The target is a bacterial helix-turn-helix transcriptional regulator.

Target sequence: MKKKDIHITPDTYDPAVCPVARTLGIIGGKWKPLILYLVSEGVNRFGKLSACLPGISKHMLTRQLRELEEDGILIRAVYPEVPPRVEYALTEKGRSLSAVTMAIMKWGQENL

Starting binder sequence: SIEFLFKTIDELESKANPAIRKIVKRVKKRLEEIEESGDENSEEPLGFIPLAILSLAQMVAEQ

Predicted structure:
């Protein structure tokens, strides 16, 4: 019996590996921009973020934070208190996204 | 350019449901603080406010 099961095909190409597409997926996303803003303003614990983000499920917030950590934009810090205190912080890479956004805004204001 | 951000956030505040409006007001207050400090000519104080406004606009459109 010959199998013709192709689990990976050219039509599974994911443009999200493109640096432009990956960047736009962060700065043009529904939740990630507001999460970055809130963390930058000191709202840096899961419970506080959950309370500030209208309509986000805990599962979705967990996924958004994990993706931002995997991309190196946030770092998750665990402090050895009882119970342990978990905080999120912007990395140097994460803070640099604000300059990208400002450049986009300036271009748009001048040209559109 | 800060005037554009105020115009946008005022529109979002008027259109947002109460839950979204609460965070819209938080961002607006921060923008007012930056304007009052006289530091609106520097990009650094704005930080992620333009991104926050973009996310809030999407939420208002989808509410």
């Amino acid at each position: 019996m010959k199998k013709k099961d192709i689990h990976i095909t050219p039509d599974t190409y994911d443009p999200a590996v493109c640096p432009v597409a990956r960047t736009l997926g962060i700065i043009g996303g529904k939740w990630k921009p507001l999460i970055l803003y809130l963390v930058s303003e000191g709202v840096n614990r899961f419970g506080k973020l959950s309370a500030c983000l209208p309509g986000i499920s805990k599962h979705m917030l967990t996924r958004q934070l994990r993706e931002l950590e995997e991309d190196g934009i946030l770092i998750r810090a665990v402090y050895p208190e009882v119970p342990p205190r978990v905080e999120y912080a912007l990395t140097e890479k994460g803070r640099s996204l604000s300059a990208v956004t400002m450049a986009i805004m300036k271009w748009g204001q001048e040209n559109l | 350019s800060i005037e554009f951000l105020f115009k946008t956030i005022d529109e979002l505040e008027s259109k947002a449901n109460p839950a979204i409006r609460k965070i819209v007001k938080r961002v607006k207050k921060r923008l007012e603080e930056i304007e009052e400090s006289g530091d609106e000519n520097s990009e650094e104080p704005l930080g992620f406010i333009p991104l926050a406004i973009l996310s809030l606009a999407q939420m208002v459109a989808e509410q």

All structures and effects described here are model-based predictions, and none has been tested by experiment.

## Trial 1: L54W

Predicted engagement of the target by the L54W variant persists essentially unchanged. In the parent, the starting design, L54 sits in binder helix 3 and only grazes target I27 and G28. Tryptophan rests against target G28 and P33, while binder Q58 loses contact with target K30. Extra bulk alone seems to bring no net benefit, and the parent is kept.

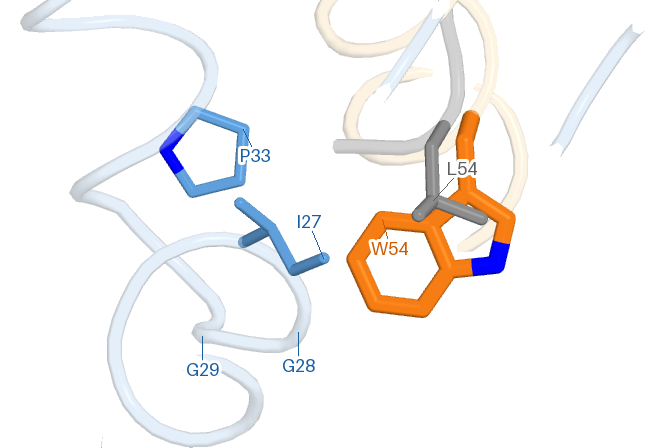
L54W near target I27, G28, G29 and P33, with the old side chain in gray, the new one in orange and target residues in blue. The close-ups each come from a single predicted structure, whose polar contacts are dashed; a bond that most other predictions lack is treated as absent in the text.

## Trial 2: R30W

For the R30W variant, the predicted binding affinity declines steeply. R30, in binder helix 2, lies against target E41 and forms a salt bridge with it. The variant cannot be placed reliably on the target, so its contacts are unknown. Tryptophan is bulky and uncharged, and losing the charge pair is a likely cause. Arginine stays.

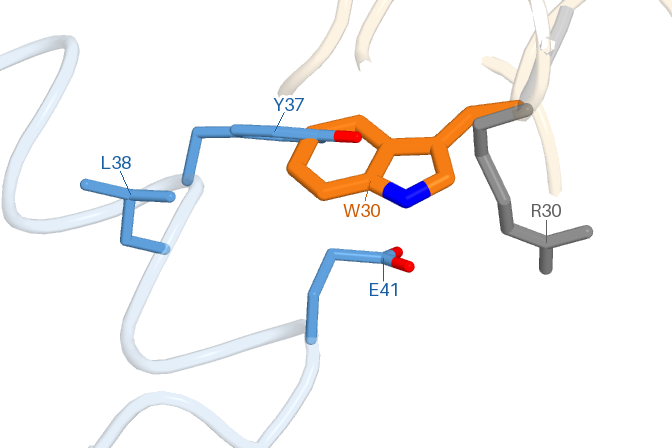
R30W laid onto the parent's pose, with target Y37, L38 and E41.

## Trial 3: A52E

With A52E in place, the binder is predicted to bind the target far more loosely. A52, in helix 3, sets its methyl group against target Y37. No dependable pose emerges with glutamate. A longer, charged side chain probably cannot fit where the helix comes so close to an aromatic ring, and burying a carboxylate is costly. The substitution is dropped.

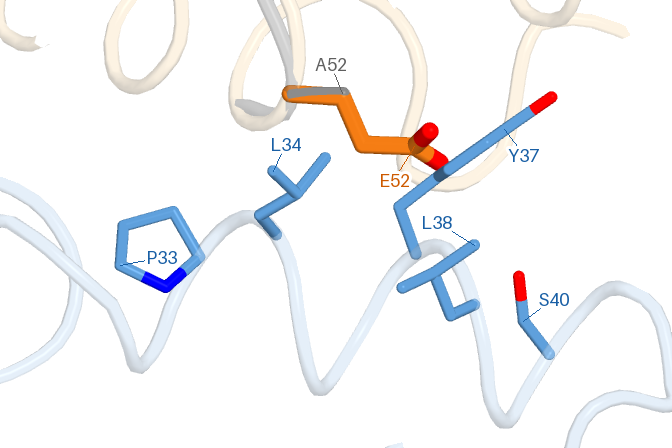
A52E laid onto the parent's pose, with target P33, L34, Y37, L38 and S40.

## Trial 4: V27Q

Predicted engagement by the V27Q variant wanes sharply. V27, in binder helix 2, also leans on target Y37. Glutamine keeps that contact and gains a hydrogen bond to Y37 through its backbone. Elsewhere, binder S55 gains a bond to the backbone of target G29, and binder A19 replaces I20 against target P54, but binder I23 loses target L34 and L38.

The polar side chain appears to shift helix 2 away from a hydrophobic patch, a loss the new hydrogen bonds do not repay. Valine is retained.

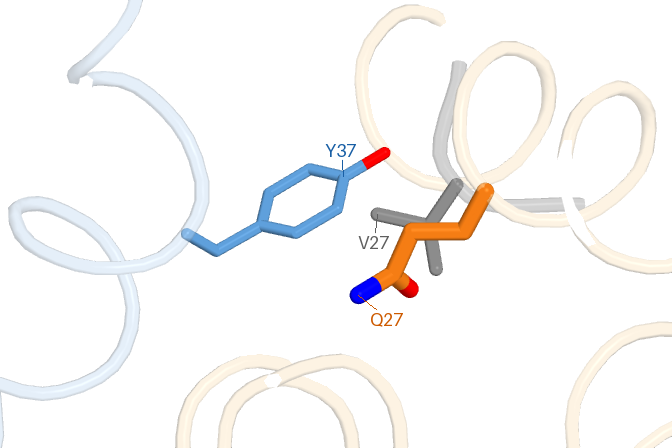
V27Q beside target Y37.

## Trial 5: L51Y

For the L51Y variant, the modelled affinity declines. L51, in binder helix 3, nestles among target I27, P33 and T101. Tyrosine keeps these partners, reaches target L97, and hydrogen-bonds to the backbones of L97 and T101 and to the T101 side chain.

The richer contacts do not explain the decline. One possibility is that the site suits leucine's shape, and that a rigid ring with a buried hydroxyl costs more than it returns. The parent stands.

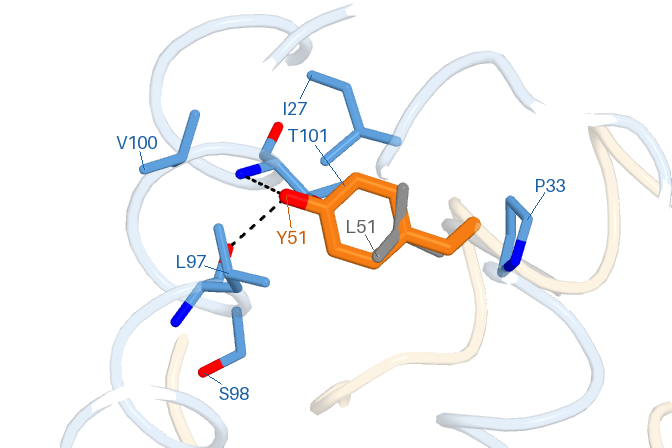
L51Y among target I27, P33, L97, S98, V100 and T101.

## Trial 6: F48N

Once F48N is introduced, the binder is expected to bind about as before. F48, in helix 3, spreads across target L36, Y37, S40, L90, L97 and S98. Asparagine keeps only Y37 and a hydrogen bond to S40. Binder P50, I53 and L54 gain contacts with target M102, M105 and P33, respectively, while binder I20, L51 and L56 lose target P54, I27 and L34.

Resettling of the interface may compensate for the missing ring. A residue with many neighbors is not necessarily indispensable, though with no clear gain F48 remains.

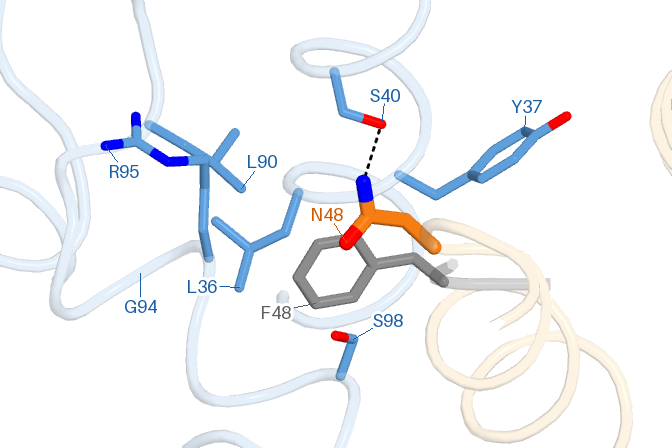
F48N with target L36, Y37, S40, L90, G94, R95 and S98.

## Trial 7: R30E

Computed engagement of the target by the R30E variant falls off severely. The substitution puts a negative charge where binder R30 pairs with target E41, and no trustworthy pose results. Repulsion may contribute, but neutral tryptophan also fares very badly, so the shared explanation is more likely the loss of arginine and its salt bridge. R30 is kept.

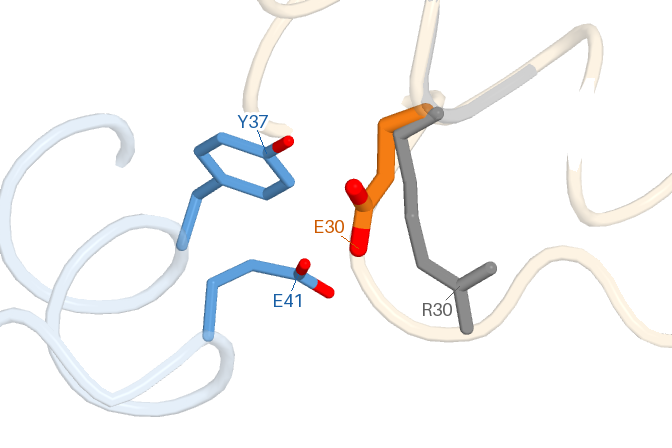
R30E laid onto the parent's pose, with target Y37 and E41.

## Trial 8: E43R

For the E43R variant, the predicted affinity holds steady. E43, at the start of binder helix 3, touches target M102, whereas arginine makes no lasting contact with the target. Charge reversal is tolerated here, unlike at binder position 30, which suggests a peripheral side chain that contributes little. The parent is unchanged.

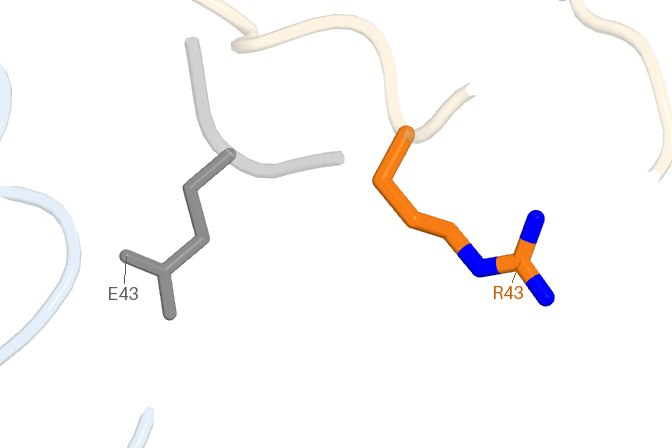
E43R, with the parent laid onto the new pose and no target residue close enough to be drawn.

## Trial 9: S55M

With S55M, the binder is predicted to hold the target more loosely. S55, in helix 3, hydrogen-bonds to the backbone of target K30 and fits against target P33 and L34. Methionine touches the same residues but loses the bond. Binder P50 gains target M102, while binder I23, F48 and Q58 lose target L34, S40 and K30, respectively.

The site seems to prefer a small hydroxyl that can satisfy the target's backbone, and a longer side chain may nudge its neighbors away. Serine stays.

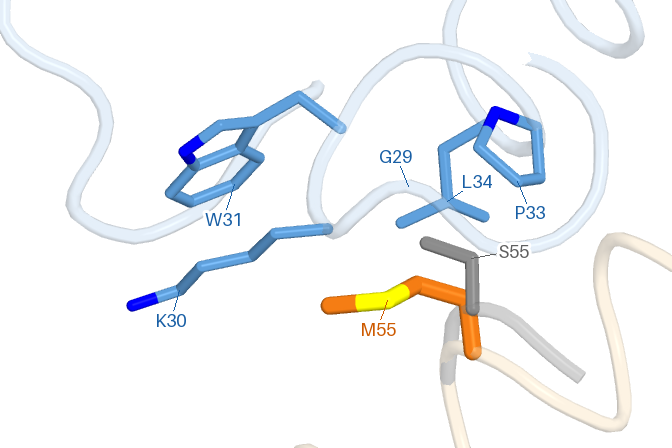
S55M with target G29, K30, W31, P33 and L34.

## Trial 10: L46Q

Predicted engagement by the L46Q variant remains much the same. L46, in binder helix 3, rests on target M102, and glutamine does likewise, perhaps through its methylene groups. Binder S55 gains a hydrogen bond to the backbone of target L34, while binder I23 and F48 lose target L38 and L97. This position apparently need not be strictly hydrophobic, but the substitution is not carried forward.

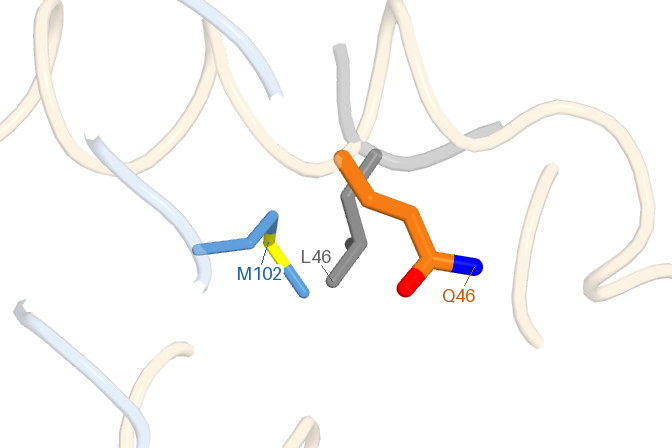
L46Q beside target M102.

## Trial 11: A52W

For the A52W variant, the computed affinity drops drastically. The largest side chain replaces the binder methyl group that meets target Y37, and the complex no longer has a convincing pose. Glutamate and tryptophan differ greatly in chemistry, yet both are much larger than alanine, so lack of room is the simplest inference. A52 is retained.

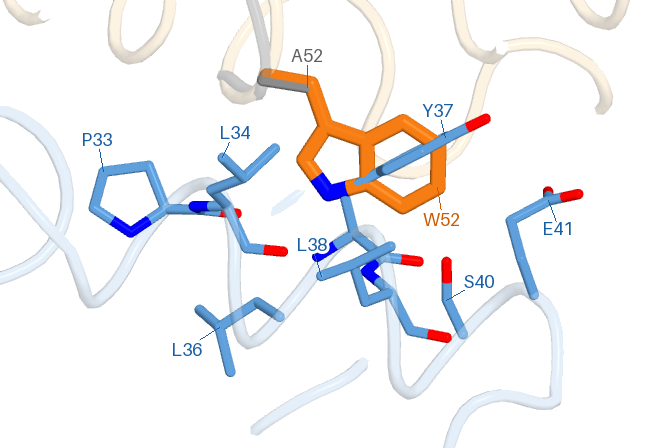
A52W laid onto the parent's pose, with target P33, L34, L36, Y37, L38, S40 and E41.

## Trial 12: L51P

Once L51P is made, the binder is expected to bind much more loosely. Leucine's contacts with target I27, P33 and T101 give way to an arrangement too uncertain to interpret. Proline has less reach and lacks a backbone NH, so it may both underfill the site and distort binder helix 3, which already has proline at position 50. Together with the tyrosine result, this argues for a well-fitting, helix-friendly aliphatic residue. Leucine stays.

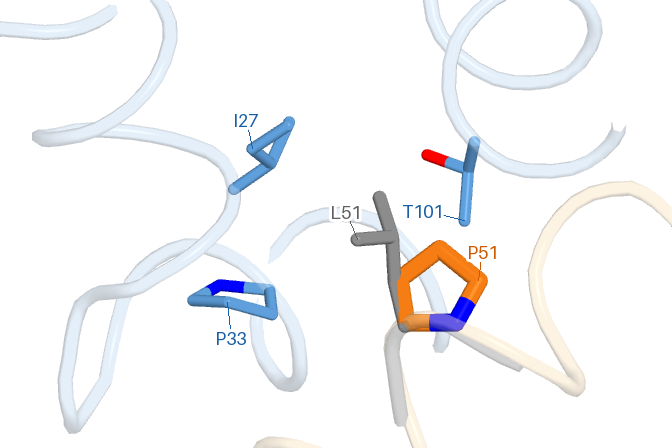
L51P laid onto the parent's pose, with target I27, P33 and T101.

## Trial 13: E43Q

Modelled engagement of the target by the E43Q variant is about the same as the parent's. Glutamine removes the charge of binder E43 while keeping nearly its shape. As with arginine, the contact with target M102 disappears and nothing steady replaces it, again suggesting that this contact matters little. The starting design remains the parent.

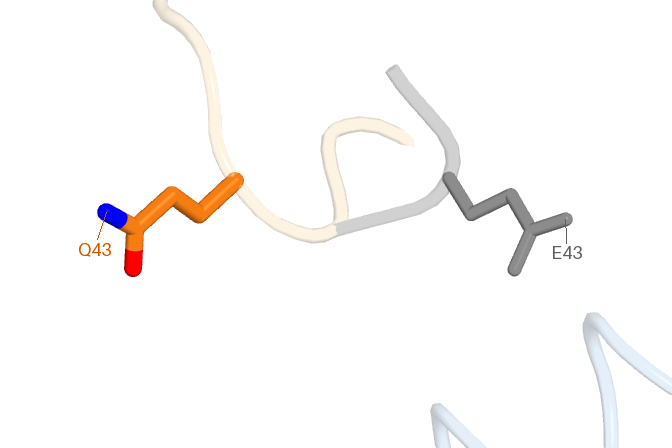
E43Q, with the parent laid onto the new pose and no target residue near enough to be drawn.

## Trial 14: L54I

For the L54I variant, the predicted affinity improves. Where binder L54 only brushes target I27 and G28, isoleucine sits firmly against both and against P33. New hydrogen bonds join the binder G47 backbone to target T101, binder S55 to the target L34 backbone, and binder Q58 to the target G28 backbone. Binder I23 loses target L38, and binder F48 loses target L36 and Y37.

Tryptophan also reaches G28 and P33 without benefit, so shape probably matters more than size. Isoleucine branches close to the backbone and may let helix 3 seat better. The L54I variant becomes the parent.

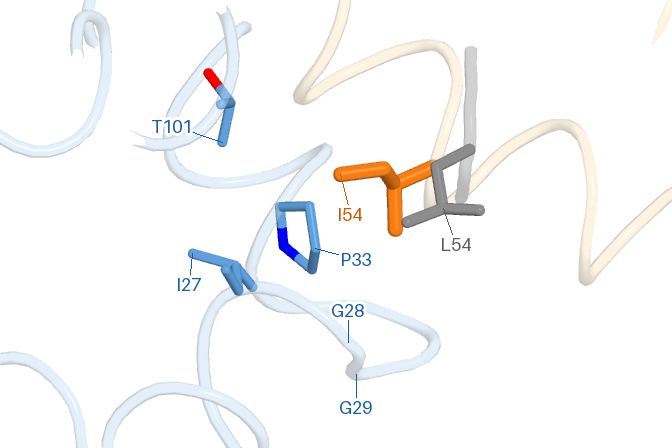
L54I with target I27, G28, G29, P33 and T101.

## Trial 15: S1M

With S1M added, the binder is predicted to bind much as the new parent does. S1, at the binder's N-terminus, hydrogen-bonds to target Q109 through both backbone and side chain. Methionine instead lies against target M105 and K106. Polar bonds and nonpolar contact appear to trade evenly at this end of the chain, and S1 is kept.

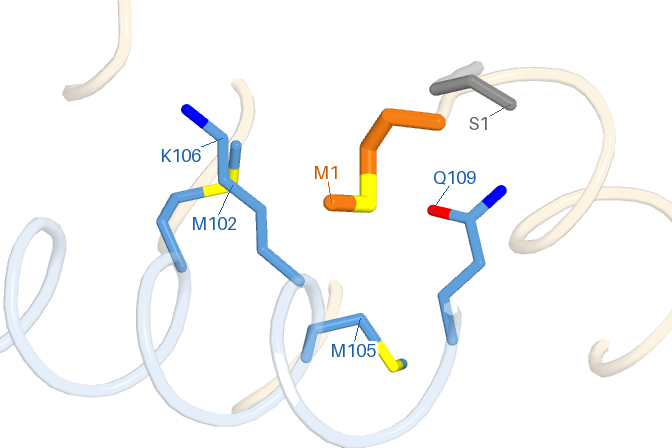
S1M with target M102, M105, K106 and Q109.

## Trial 16: S42E

Predicted engagement by the S42E variant wanes. Position 42 lies in the binder loop before helix 3, and neither residue makes steady contact with the target. Binder F48 regains target L36 and Y37, and binder L51 gains L36, but the bond from the binder G47 backbone to target T101 is lost.

The effect is presumably indirect. Serine often caps the start of a helix, and glutamate adds charge beside binder E43 and E44, so either change could disturb how the helix sits. The parent keeps S42.

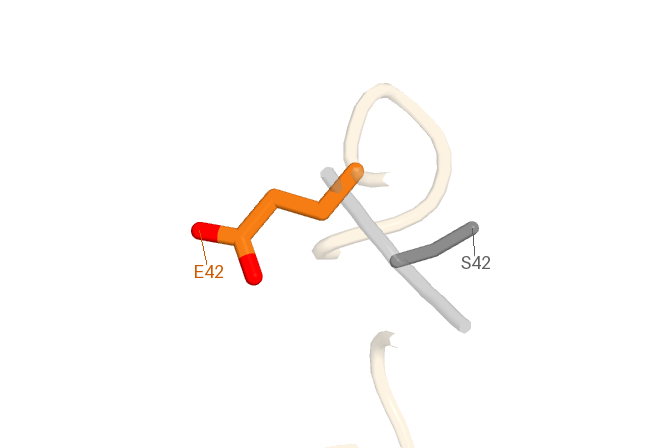
S42E, with no target residue close enough to be drawn.

## Trial 17: P50L

For the P50L variant, the expected affinity improves. P50, in binder helix 3, contacts target T101 and M105, and leucine extends this to M102. Binder E43 also meets M102, and the backbones of binder E43 and E44 gain hydrogen bonds to target S98. Binder F4 loses target Q109, and binder I54 loses target P33.

Leucine suits a methionine-rich surface and restores a backbone NH to the helix. Both effects may help, and this trial cannot separate them. The new parent carries L54I and P50L.

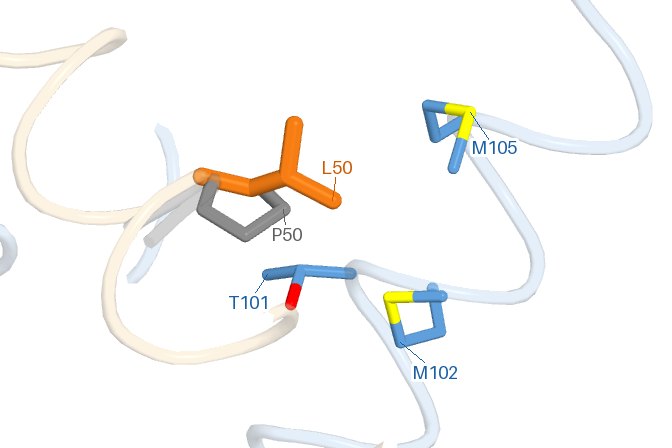
P50L with target T101, M102 and M105.

## Trial 18: E43Q

Once E43Q is placed in this parent, the binder is predicted to bind about as before. Binder E43 now has a backbone hydrogen bond to target S98, a contact with M102 and a salt bridge to K106, whereas glutamine only skims S98 and M102. Even this salt bridge seems dispensable, perhaps because it is exposed to water. Glutamate stays.

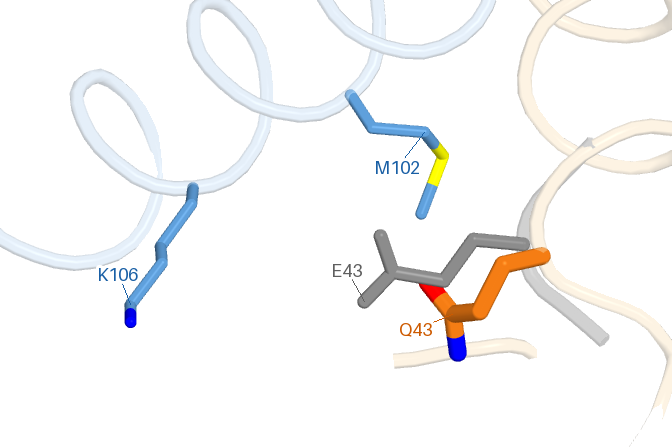
E43Q with target M102 and K106.

## What the target wants

The best design overall combines P50L and L54I, and is predicted to bind better than the starting design, with a confidently modelled interface.

Final binder sequence: SIEFLFKTIDELESKANPAIRKIVKRVKKRLEEIEESGDENSEEPLGFILLAIISLAQMVAEQ

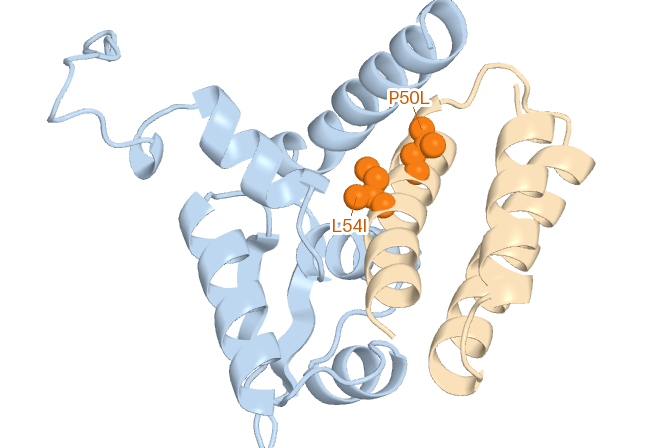
The whole final complex, with the target in pale blue, the binder in pale orange and the side chains that differ from the start as orange spheres.

The predictions favor an interface carried by binder helix 3, with aliphatic side chains of the right shape: leucine at 50 against target T101, M102 and M105, leucine at 51 against target I27, P33, L36 and T101, and isoleucine at 54 beside target G28. They favor small residues where the helix approaches closely, with alanine at 52 against target Y37 and serine at 55 bonding to the backbone of target K30 and L34. In helix 2, they favor nonpolar valine at 27 against target Y37 and arginine at 30 paired with target E41.

Binder positions 1, 43 and 46 tolerate the alternatives tried, as does 48 despite its broad footprint. The computed results argue against enlarging 52 or 55, removing the positive charge at 30, making 27 polar, putting tyrosine or proline at 51, and placing glutamate at 42. Against this target, they reward a close fit more consistently than added bulk or extra hydrogen bonds.